Fitting an antibody to a charged face of a PadR domain

How can an antibody grip a surface where charged and greasy side chains lie side by side? Each buried charge gives up its water and needs a partner in return. That was the problem posed by a largely helical face of the PadR N-terminal domain-containing transcription regulator from a Thermoprotei archaeon.

The target sequence: MCYSDKYCRGPHLIKDIPVRGLMRIAILSIIKQKPVYGSEIHQIVRNKIGLDVPKSIIYILLRRMERNGFIISNWDVSGSGPAKRVYRITDMGLEYLNDSIDRLRKVVPIISNIIDIFEKGDRNE

The starting antibody Fv: VH: QVQLVESGGGLVKPGGSLRLSCAASGFSRPPRSMSWVRQAPGKGLEWVGRIRRPSSGGTTDYAAPVKGRFTFSRDDSKNTLYLQMSSLKTEDTALYYCTTFEFDPNGLGLIKFYWGQGTLVTVSS VL: DIQMTQSPSSLSASVGDRVTITCRASQSIGNQLNWYQQKPGKAPKFLIYAASNLEGGVPSRFRGSGSGTDFTLTISSLQPEDFATYYCQQGNIFPFTFGQGTKVEIK

Here is the predicted structure of the unmutated complex.
């Protein structure tokens, strides 16, 4: 996982959506829908998106995105149990998410074309 | 190279109208969310409003003093944001800047902000 | 609207001084605070977003801190090019209001 901008700079070939950035896009997409707890984010990432990563990585990314101003967290004390941290997307977080989704839309056909080229080699029929 | 160039400022009487333009060039991902900020002579900065990129719905937000009198529009084929001002008042006298921002192309969360040079609007008898 | 109050309105300092400017929001804005620098006759220059993140190319002598309602911009060793007016702006709740500005002048 990437923890600093220096280590997250990817190859020029896939600059529109760095592979290392998909987790941030997934998390922000979940938070955009409604305010959520960190445990809910981890479950949705695993179950709906299919990214099986440690819970600790989710919380590292949440802290970094909050520091960067893309999300805000507040303590939810309304229940009878321990307070839980609730995350919501910010205005700049929404701008970042929409920009990232626009880039992802461009990358998906490229990925499909690469796989098609490989599969053309397998169509020796 | 990235540039924002405002134009269309000038002298106008109270109650008049004026159209400002902000031409954006050199950005890798047009069209963009863009904003206007103004500064009255000898005064501080005042947020005027924003137009979001089309993929975000193209929605507009205006500060209260200009709502109903100012209208944003865009021509994405020219990468140009327009500010149509009507029912102008002497308190609208200001240098009008357009601004935008860009995320690091590697998706690391770094933000770069761009400002034009401003165009002067003077509203007086 | 969220009101942003800067303190002081102006200050005088010498090259090499440590300068501290504060900004207070009328309600909590989390870390959604930006800092700008403006020199006479120039467009504003973005310095800091989300309270503490320097924009690329901003010297490391600039530091932002704070959260909630109380925020600080610190210049650790003032340089001749740092004499300017500084603005805070909240980015949490529309409209995204600016503070009134702090003018940093040569002593």
């Amino acid at each position: 996982m990437c923890y600093s901008d220096k280590y997250c700079r990817g190859p020029h070939l896939i600059k529109d959506i760095p592979v290392r950035g998909l987790m941030r896009i997934a998390i922000l997409s979940i938070i955009k829908q409604k305010p959520v707890y960190g445990s809910e984010i981890h479950q949705i990432v695993r179950n709906k998106i299919g990214l099986d990563v440690p819970k600790s990585i989710i919380y590292i990314l949440l802290r970094r995105m909050e520091r960067n101003g893309f999300i805000i967290s507040n303590w939810d004390v309304s229940g009878s149990g321990p307070a839980k941290r609730v995350y919501r997307i910010t205005d700049m977080g929404l701008e970042y998410l929409n920009d990232s989704i626009d880039r992802l839309r461009k990358v998906v056909p490229i990925i499909s074309n690469i796989i098609d080229i490989f599969e053309k080699g397998d169509r020796n029929e | 190279q990235v540039q924002l160039v405002e134009s269309g400022g000038g002298l106008v009487k109270p109650g008049g109208s004026l159209r400002l333009s902000c031409a954006a060039s050199g950005f890798s991902r047009p069209p963009r969310s863009m904003s206007w900020v103004r500064q009255a002579p000898g005064k501080g900065l005042e947020w005027v409003g924003r137009i979001r990129r089309p993929s975000s719905g193209g929605t507009t937000d205006y500060a209260a003093p200009v709502k109903g009198r100012f209208t944003f529009s865009r021509d994405d084929s020219k990468n140009t944001l327009y500010l149509q001002m009507s029912s102008l008042k002497t308190e609208d006298t200001a240098l009008y800047y357009c601004t935008t921002f860009e995320f690091d192309p590697n998706g690391l969360g770094l933000i770069k902000f761009y400002w034009g040079q401003g165009t002067l609007v003077t509203v007086s008898s | 609207d969220i009101q942003m109050t800067q303190s002081p309105s102006s200050l005088s300092a010498s090259v090499g001084d440590r300068v501290t400017i504060t900004c207070r929001a009328s309600q909590s804005i989390g870390n959604q605070l930006n800092w700008y620098q403006q020199k006479p006759g120039k467009a504003p220059k973005f310095l800091i977003y989300a309270a503490s993140n320097l924009e690329g190319g901003v010297p490391s002598r600039f530091r932002g801190s704070g959260s909630g309602t109380d925020f600080t911009l610190t210049i650790s060793s003032l340089q001749p090019e740092d004499f300017a007016t500084y603005y805070c702006q909240q980015g949490n709740i529309f409209p995204f209001t600016f503070g009134q500005g702090t003018k940093v002048e040569i002593k």

None of these binders was made or assayed; all structures and binding effects were predictions. Numbering ran sequentially along each chain. Binder residues are marked VH or VL, and unmarked residues are the target's. Each mutant was built on the best design so far, the incumbent, and compared with it.

We begin with VH Arg52 to Ser and VL Gln32 to Arg. The original arginine formed salt bridges with Asp91 and Glu95; the glutamine lay against Ile72 and Thr90 and hydrogen-bonded to the Gly69 backbone. Predicted binding suffered badly. No reliable docking emerged, and either the lost salt bridges or the new charge could have been responsible.

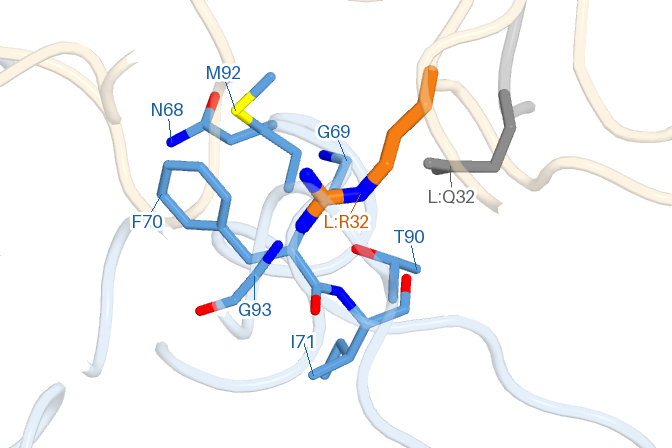
VL Gln32 to Arg, overlaid on the earlier pose near Gly69, Thr90 and Met92, with the old side chain gray, the new orange and target residues blue. The close-ups each come from a single predicted structure, whose polar contacts are dashed; the text follows the consensus of the predictions, so the two can differ.

Next came VL Asn53 to Gln and VL Asn92 to Gln. The former hydrogen-bonded to Arg67, while the latter grazed Ile72 and Arg88. The pair produced far looser predicted binding than the incumbent. The binder shifted, VL Gln53 lost hold of Arg67, and VL Gln92 met Gly69. Perhaps the longer amides did not fit the original arrangement.

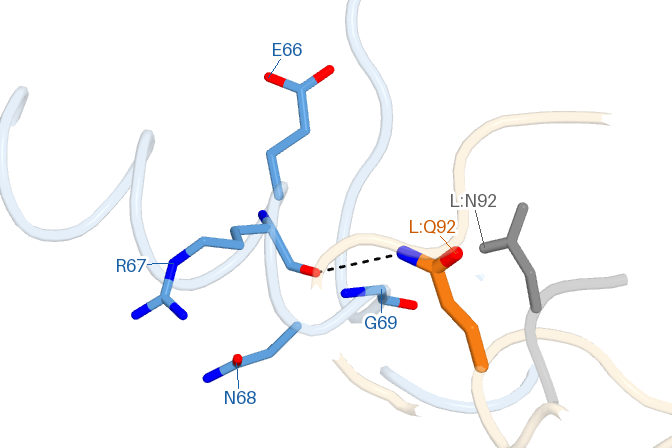
VL Asn92 to Gln near Asn68 and Gly69, with the old binder overlaid on the new pose.

Another mutant combined VH Pro105 to Phe with VL Gln32 to Leu. The proline's backbone bonded to Arg103, and the glutamine sat at Gly69, Ile72 and Thr90. This form was predicted to perform better and became the incumbent. The phenylalanine rested against Tyr96 and Arg103, the leucine covered the glutamine's patch, and VH Arg32 gained a salt bridge to Asp99. Burying nonpolar surface plausibly outweighed the lost hydrogen bonds.

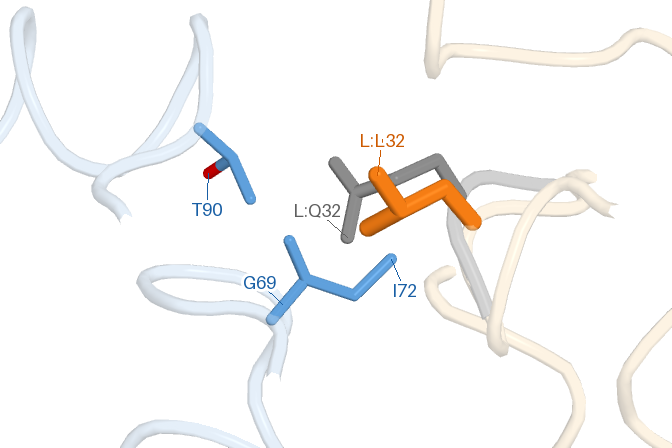
VL Gln32 to Leu beside Gly69, Ile72 and Thr90.

VH Arg32 to Ser and VH Arg53 to Gln then removed salt bridges to Asp99 and Asp102, respectively. With both in place, the binder roughly matched the incumbent in predicted binding, and neither was kept. The serine hydrogen-bonded to Glu95, while the glutamine only brushed the helix. These bridges were apparently dispensable, or the new contacts compensated.

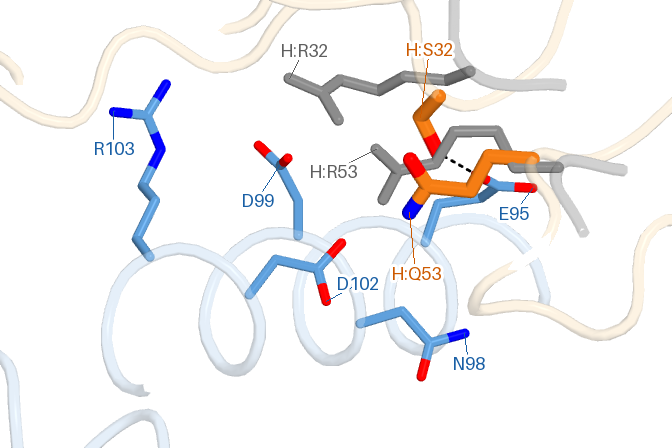
VH Arg32 to Ser and VH Arg53 to Gln near Glu95, Asp99 and Asp102.

Now consider VH Arg50 to Asn, VH Phe103 to Asp and VL Ala50 to Tyr. The arginine paired with Asp91, the phenylalanine nestled among Phe70, Met92, Glu95, Tyr96 and Asp99, and the alanine skimmed Arg67 through Gly69. Predicted binding suffered severely, with no credible complex. An aspartate amid greasy and acidic neighbors was an obvious suspect, though the lost bridge and added bulk could also have mattered.

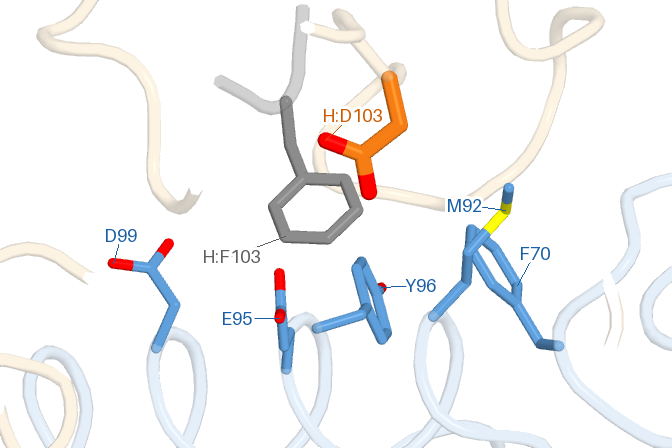
VH Phe103 to Asp among Phe70, Met92, Glu95, Tyr96 and Asp99.

VH Arg52 to Ala came with VH Ser55 to Leu and VL Ile29 to Trp. The arginine bridged Asp91 and Glu95; the others lightly touched Asp102 and Ile72, respectively. Together they produced much looser computed binding. The alanine reached nothing, the larger residues remained marginal, and the binder moved, also losing VH Arg50's bridge to Asp91. Both mutants lacking VH Arg52 had fared badly, suggesting that it anchored the complex.

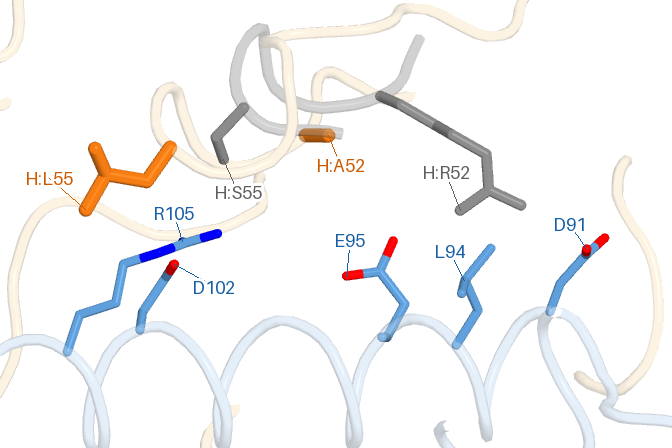
VH Arg52 to Ala and VH Ser55 to Leu near Asp91, Glu95 and Asp102.

Then came VH Ser56 to His and VL Phe96 to Arg, replacing a hydrogen bond to Asn98 and a ring against Asp91. This form performed better in the prediction and took over as incumbent. The histidine leaned on Asn98 and hydrogen-bonded to Asp102, while the arginine formed a salt bridge with Asp91. A cation probably suited that carboxylate better than a ring had, although the mutations shared the credit.

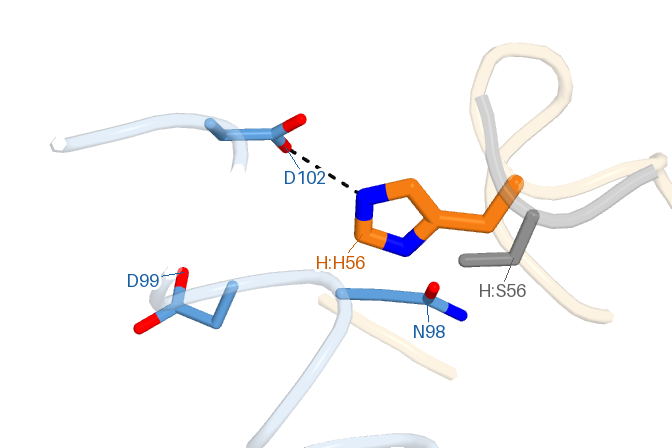
VH Ser56 to His beside Asn98, Asp99 and Asp102.

The following mutant carried VH His56 to Leu, VH Leu108 to Lys and VL Asn31 to Leu. The histidine engaged Asn98 and Asp102, the leucine Arg64 and Asn68, and the asparagine the backbone of Glu66 and Arg67. Its predicted binding about matched the incumbent's, so it was set aside. The lysine found no partner, but VH Leu56 met Leu94, Glu95 and Asn98, and VL Leu31 met Glu66. Packing may have offset the lost hydrogen bonds.

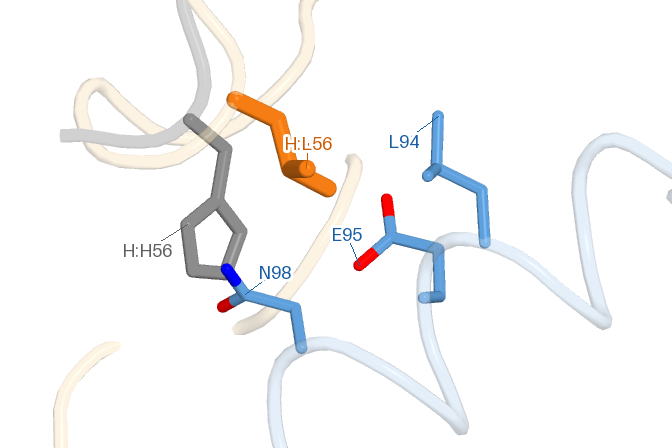
VH His56 to Leu near Leu94, Glu95 and Asn98, with the old binder overlaid on the new pose.

Next were VH Pro31 to Ile, VH Ile111 to Tyr and VL Gly30 to Tyr. The proline had no lasting contact, the isoleucine touched Met92, and the glycine just reached Ile72. Predicted binding improved, and all three were carried forward. VH Ile31 stayed clear of the target, VH Tyr111 kept the Met92 contact, and VL Tyr30 lay across Ile72 and Asn74, hydrogen-bonding to the latter. That added coverage of the strand was the likeliest explanation, though it was never isolated.

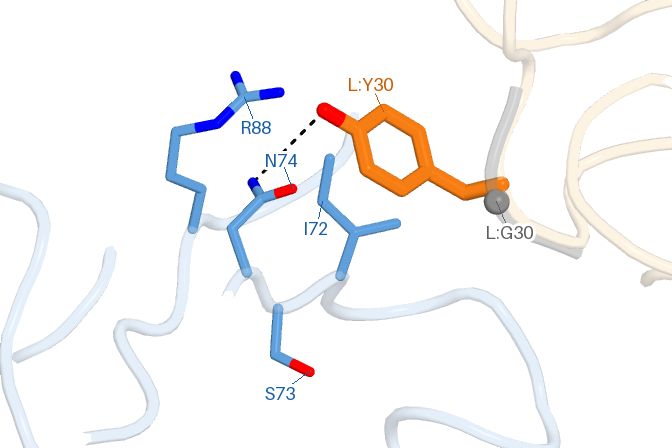
VL Gly30 to Tyr beside Ile72, Ser73, Asn74 and Arg88.

VH His56 to Arg and VL Leu32 to Glu put charges on residues that had contacted Asn98 and Asp102, and Gly69, Ile72 and Thr90, respectively. They produced far looser predicted binding. The arginine bridged to Asp102 but came close to the like-charged Arg105, and the glutamate pressed against Ile72 and Thr90. Repulsion and a poorly solvated carboxylate could each have cost more than the bridge repaid.

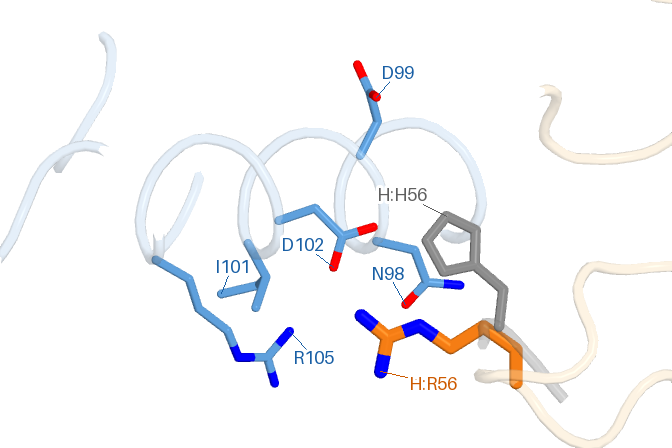
VH His56 to Arg near Asn98, Asp102 and Arg105.

VH Arg29 to Tyr was paired with VL Asn53 to Gln. The arginine sat near the positive Arg103 and Lys106, and the asparagine bonded to Arg67. This form was predicted to perform on a par with the incumbent, which stayed. The tyrosine touched Arg103, and the glutamine touched Arg67 without hydrogen bonding. Relieved repulsion may have balanced lost bonds, and VL Gln53 was evidently tolerable in this setting.

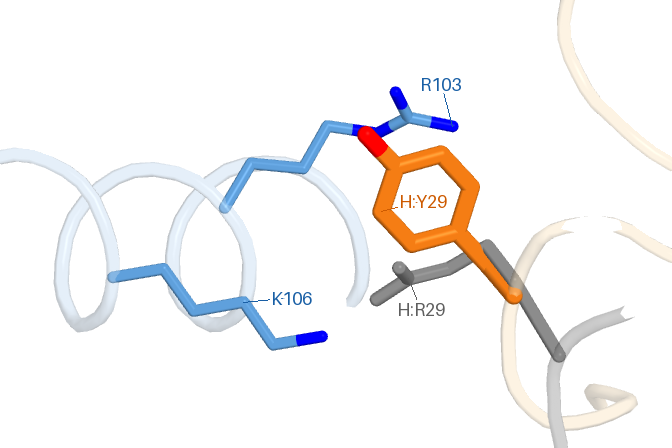
VH Arg29 to Tyr beside Arg103 and Lys106.

VH Leu110 to Pro and VL Gly91 to Val altered residues with no persistent target contact. The mutant roughly matched the incumbent in modelled binding and was not adopted. Neither replacement reached the target either.

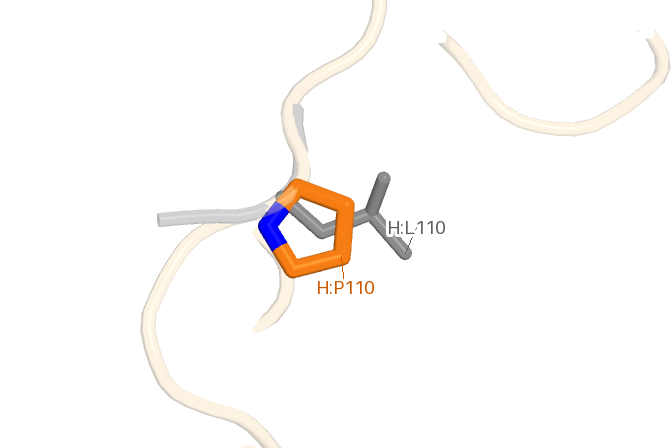
VH Leu110 to Pro, with no target residue near enough to draw.

VH Glu102 to Gln and VH Leu108 to Pro also changed residues that, in this incumbent, had no stable hold on the target. Predicted binding was essentially unaffected, and the incumbent remained. No contacts appeared, presumably leaving little to gain or lose.

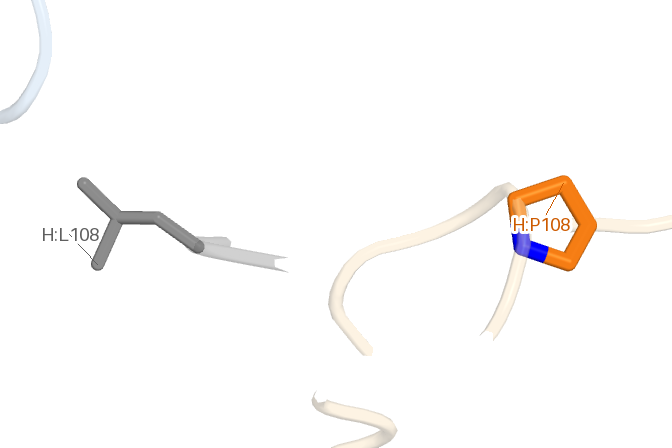
VH Leu108 to Pro, with the old binder overlaid on the new pose and no target residue close by.

VL Ala50 to Gly and VL Phe94 to Leu trimmed side chains resting on Asn68 and Asp91, respectively. They produced looser predicted binding. The glycine only grazed Arg67, the leucine lost contact, and VH Arg52 came away from Leu94. Even modest packing seemed to count.

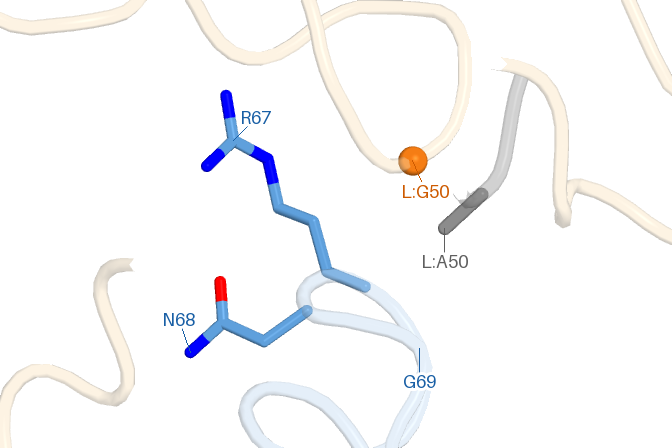
VL Ala50 to Gly near Arg67, Asn68 and Gly69.

VH Arg50 to Gly and VL Tyr30 to Leu replaced the arginine bridging Asp91 and Glu95 and the tyrosine spanning Ile72 and Asn74. The mutant was predicted to underperform the incumbent by a wide margin. The glycine touched nothing, the leucine retained only Ile72, and VH Arg52 lost its bridge to Glu95. New bridges from VH Arg53 to Glu95 and Asp99 apparently could not make up those losses.

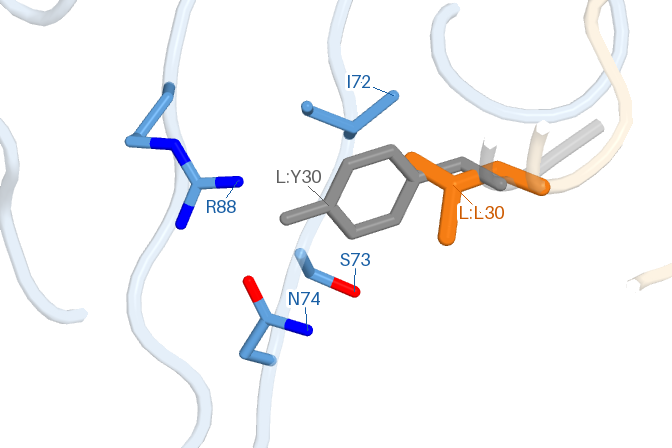
VL Tyr30 to Leu beside Ile72 and Asn74.

The best design thus carried VH Pro31 to Ile, Ser56 to His, Pro105 to Phe and Ile111 to Tyr, with VL Gly30 to Tyr, Gln32 to Leu and Phe96 to Arg. It had a confidently modelled interface and far better predicted binding than the start.

Its sequence: VH: QVQLVESGGGLVKPGGSLRLSCAASGFSRPIRSMSWVRQAPGKGLEWVGRIRRPSHGGTTDYAAPVKGRFTFSRDDSKNTLYLQMSSLKTEDTALYYCTTFEFDFNGLGLYKFYWGQGTLVTVSS VL: DIQMTQSPSSLSASVGDRVTITCRASQSIYNLLNWYQQKPGKAPKFLIYAASNLEGGVPSRFRGSGSGTDFTLTISSLQPEDFATYYCQQGNIFPRTFGQGTKVEIK

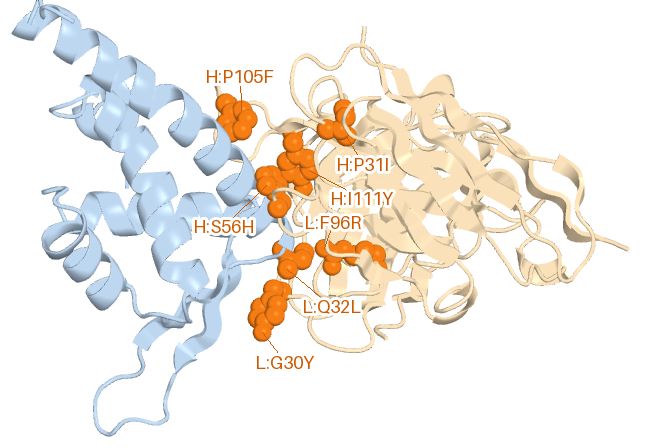
The final complex, with the target pale blue, the binder pale orange and the mutated side chains as orange spheres.

So what did this target want? With the caution that mutations always came in groups, the predictions favored arginines at VH 50, VH 52 and VL 96, converging on the acidic Asp91 and Glu95. They favored aromatic rings at VH 101, 103, 105 and 111 over the surface around Phe70, Met92 and Tyr96. Along the strand, they favored leucine at VL 32 and tyrosine at VL 30, covering Ile72 and reaching Asn74. VH 56 accepted histidine or leucine, and the bridges to Asp99 and Asp102 looked negotiable. The changes to avoid were removing VH Arg50 or VH Arg52, placing a charge at VL 32 or VH 103, crowding Arg105 with another cation, and shrinking VL Ala50 and VL Phe94 together.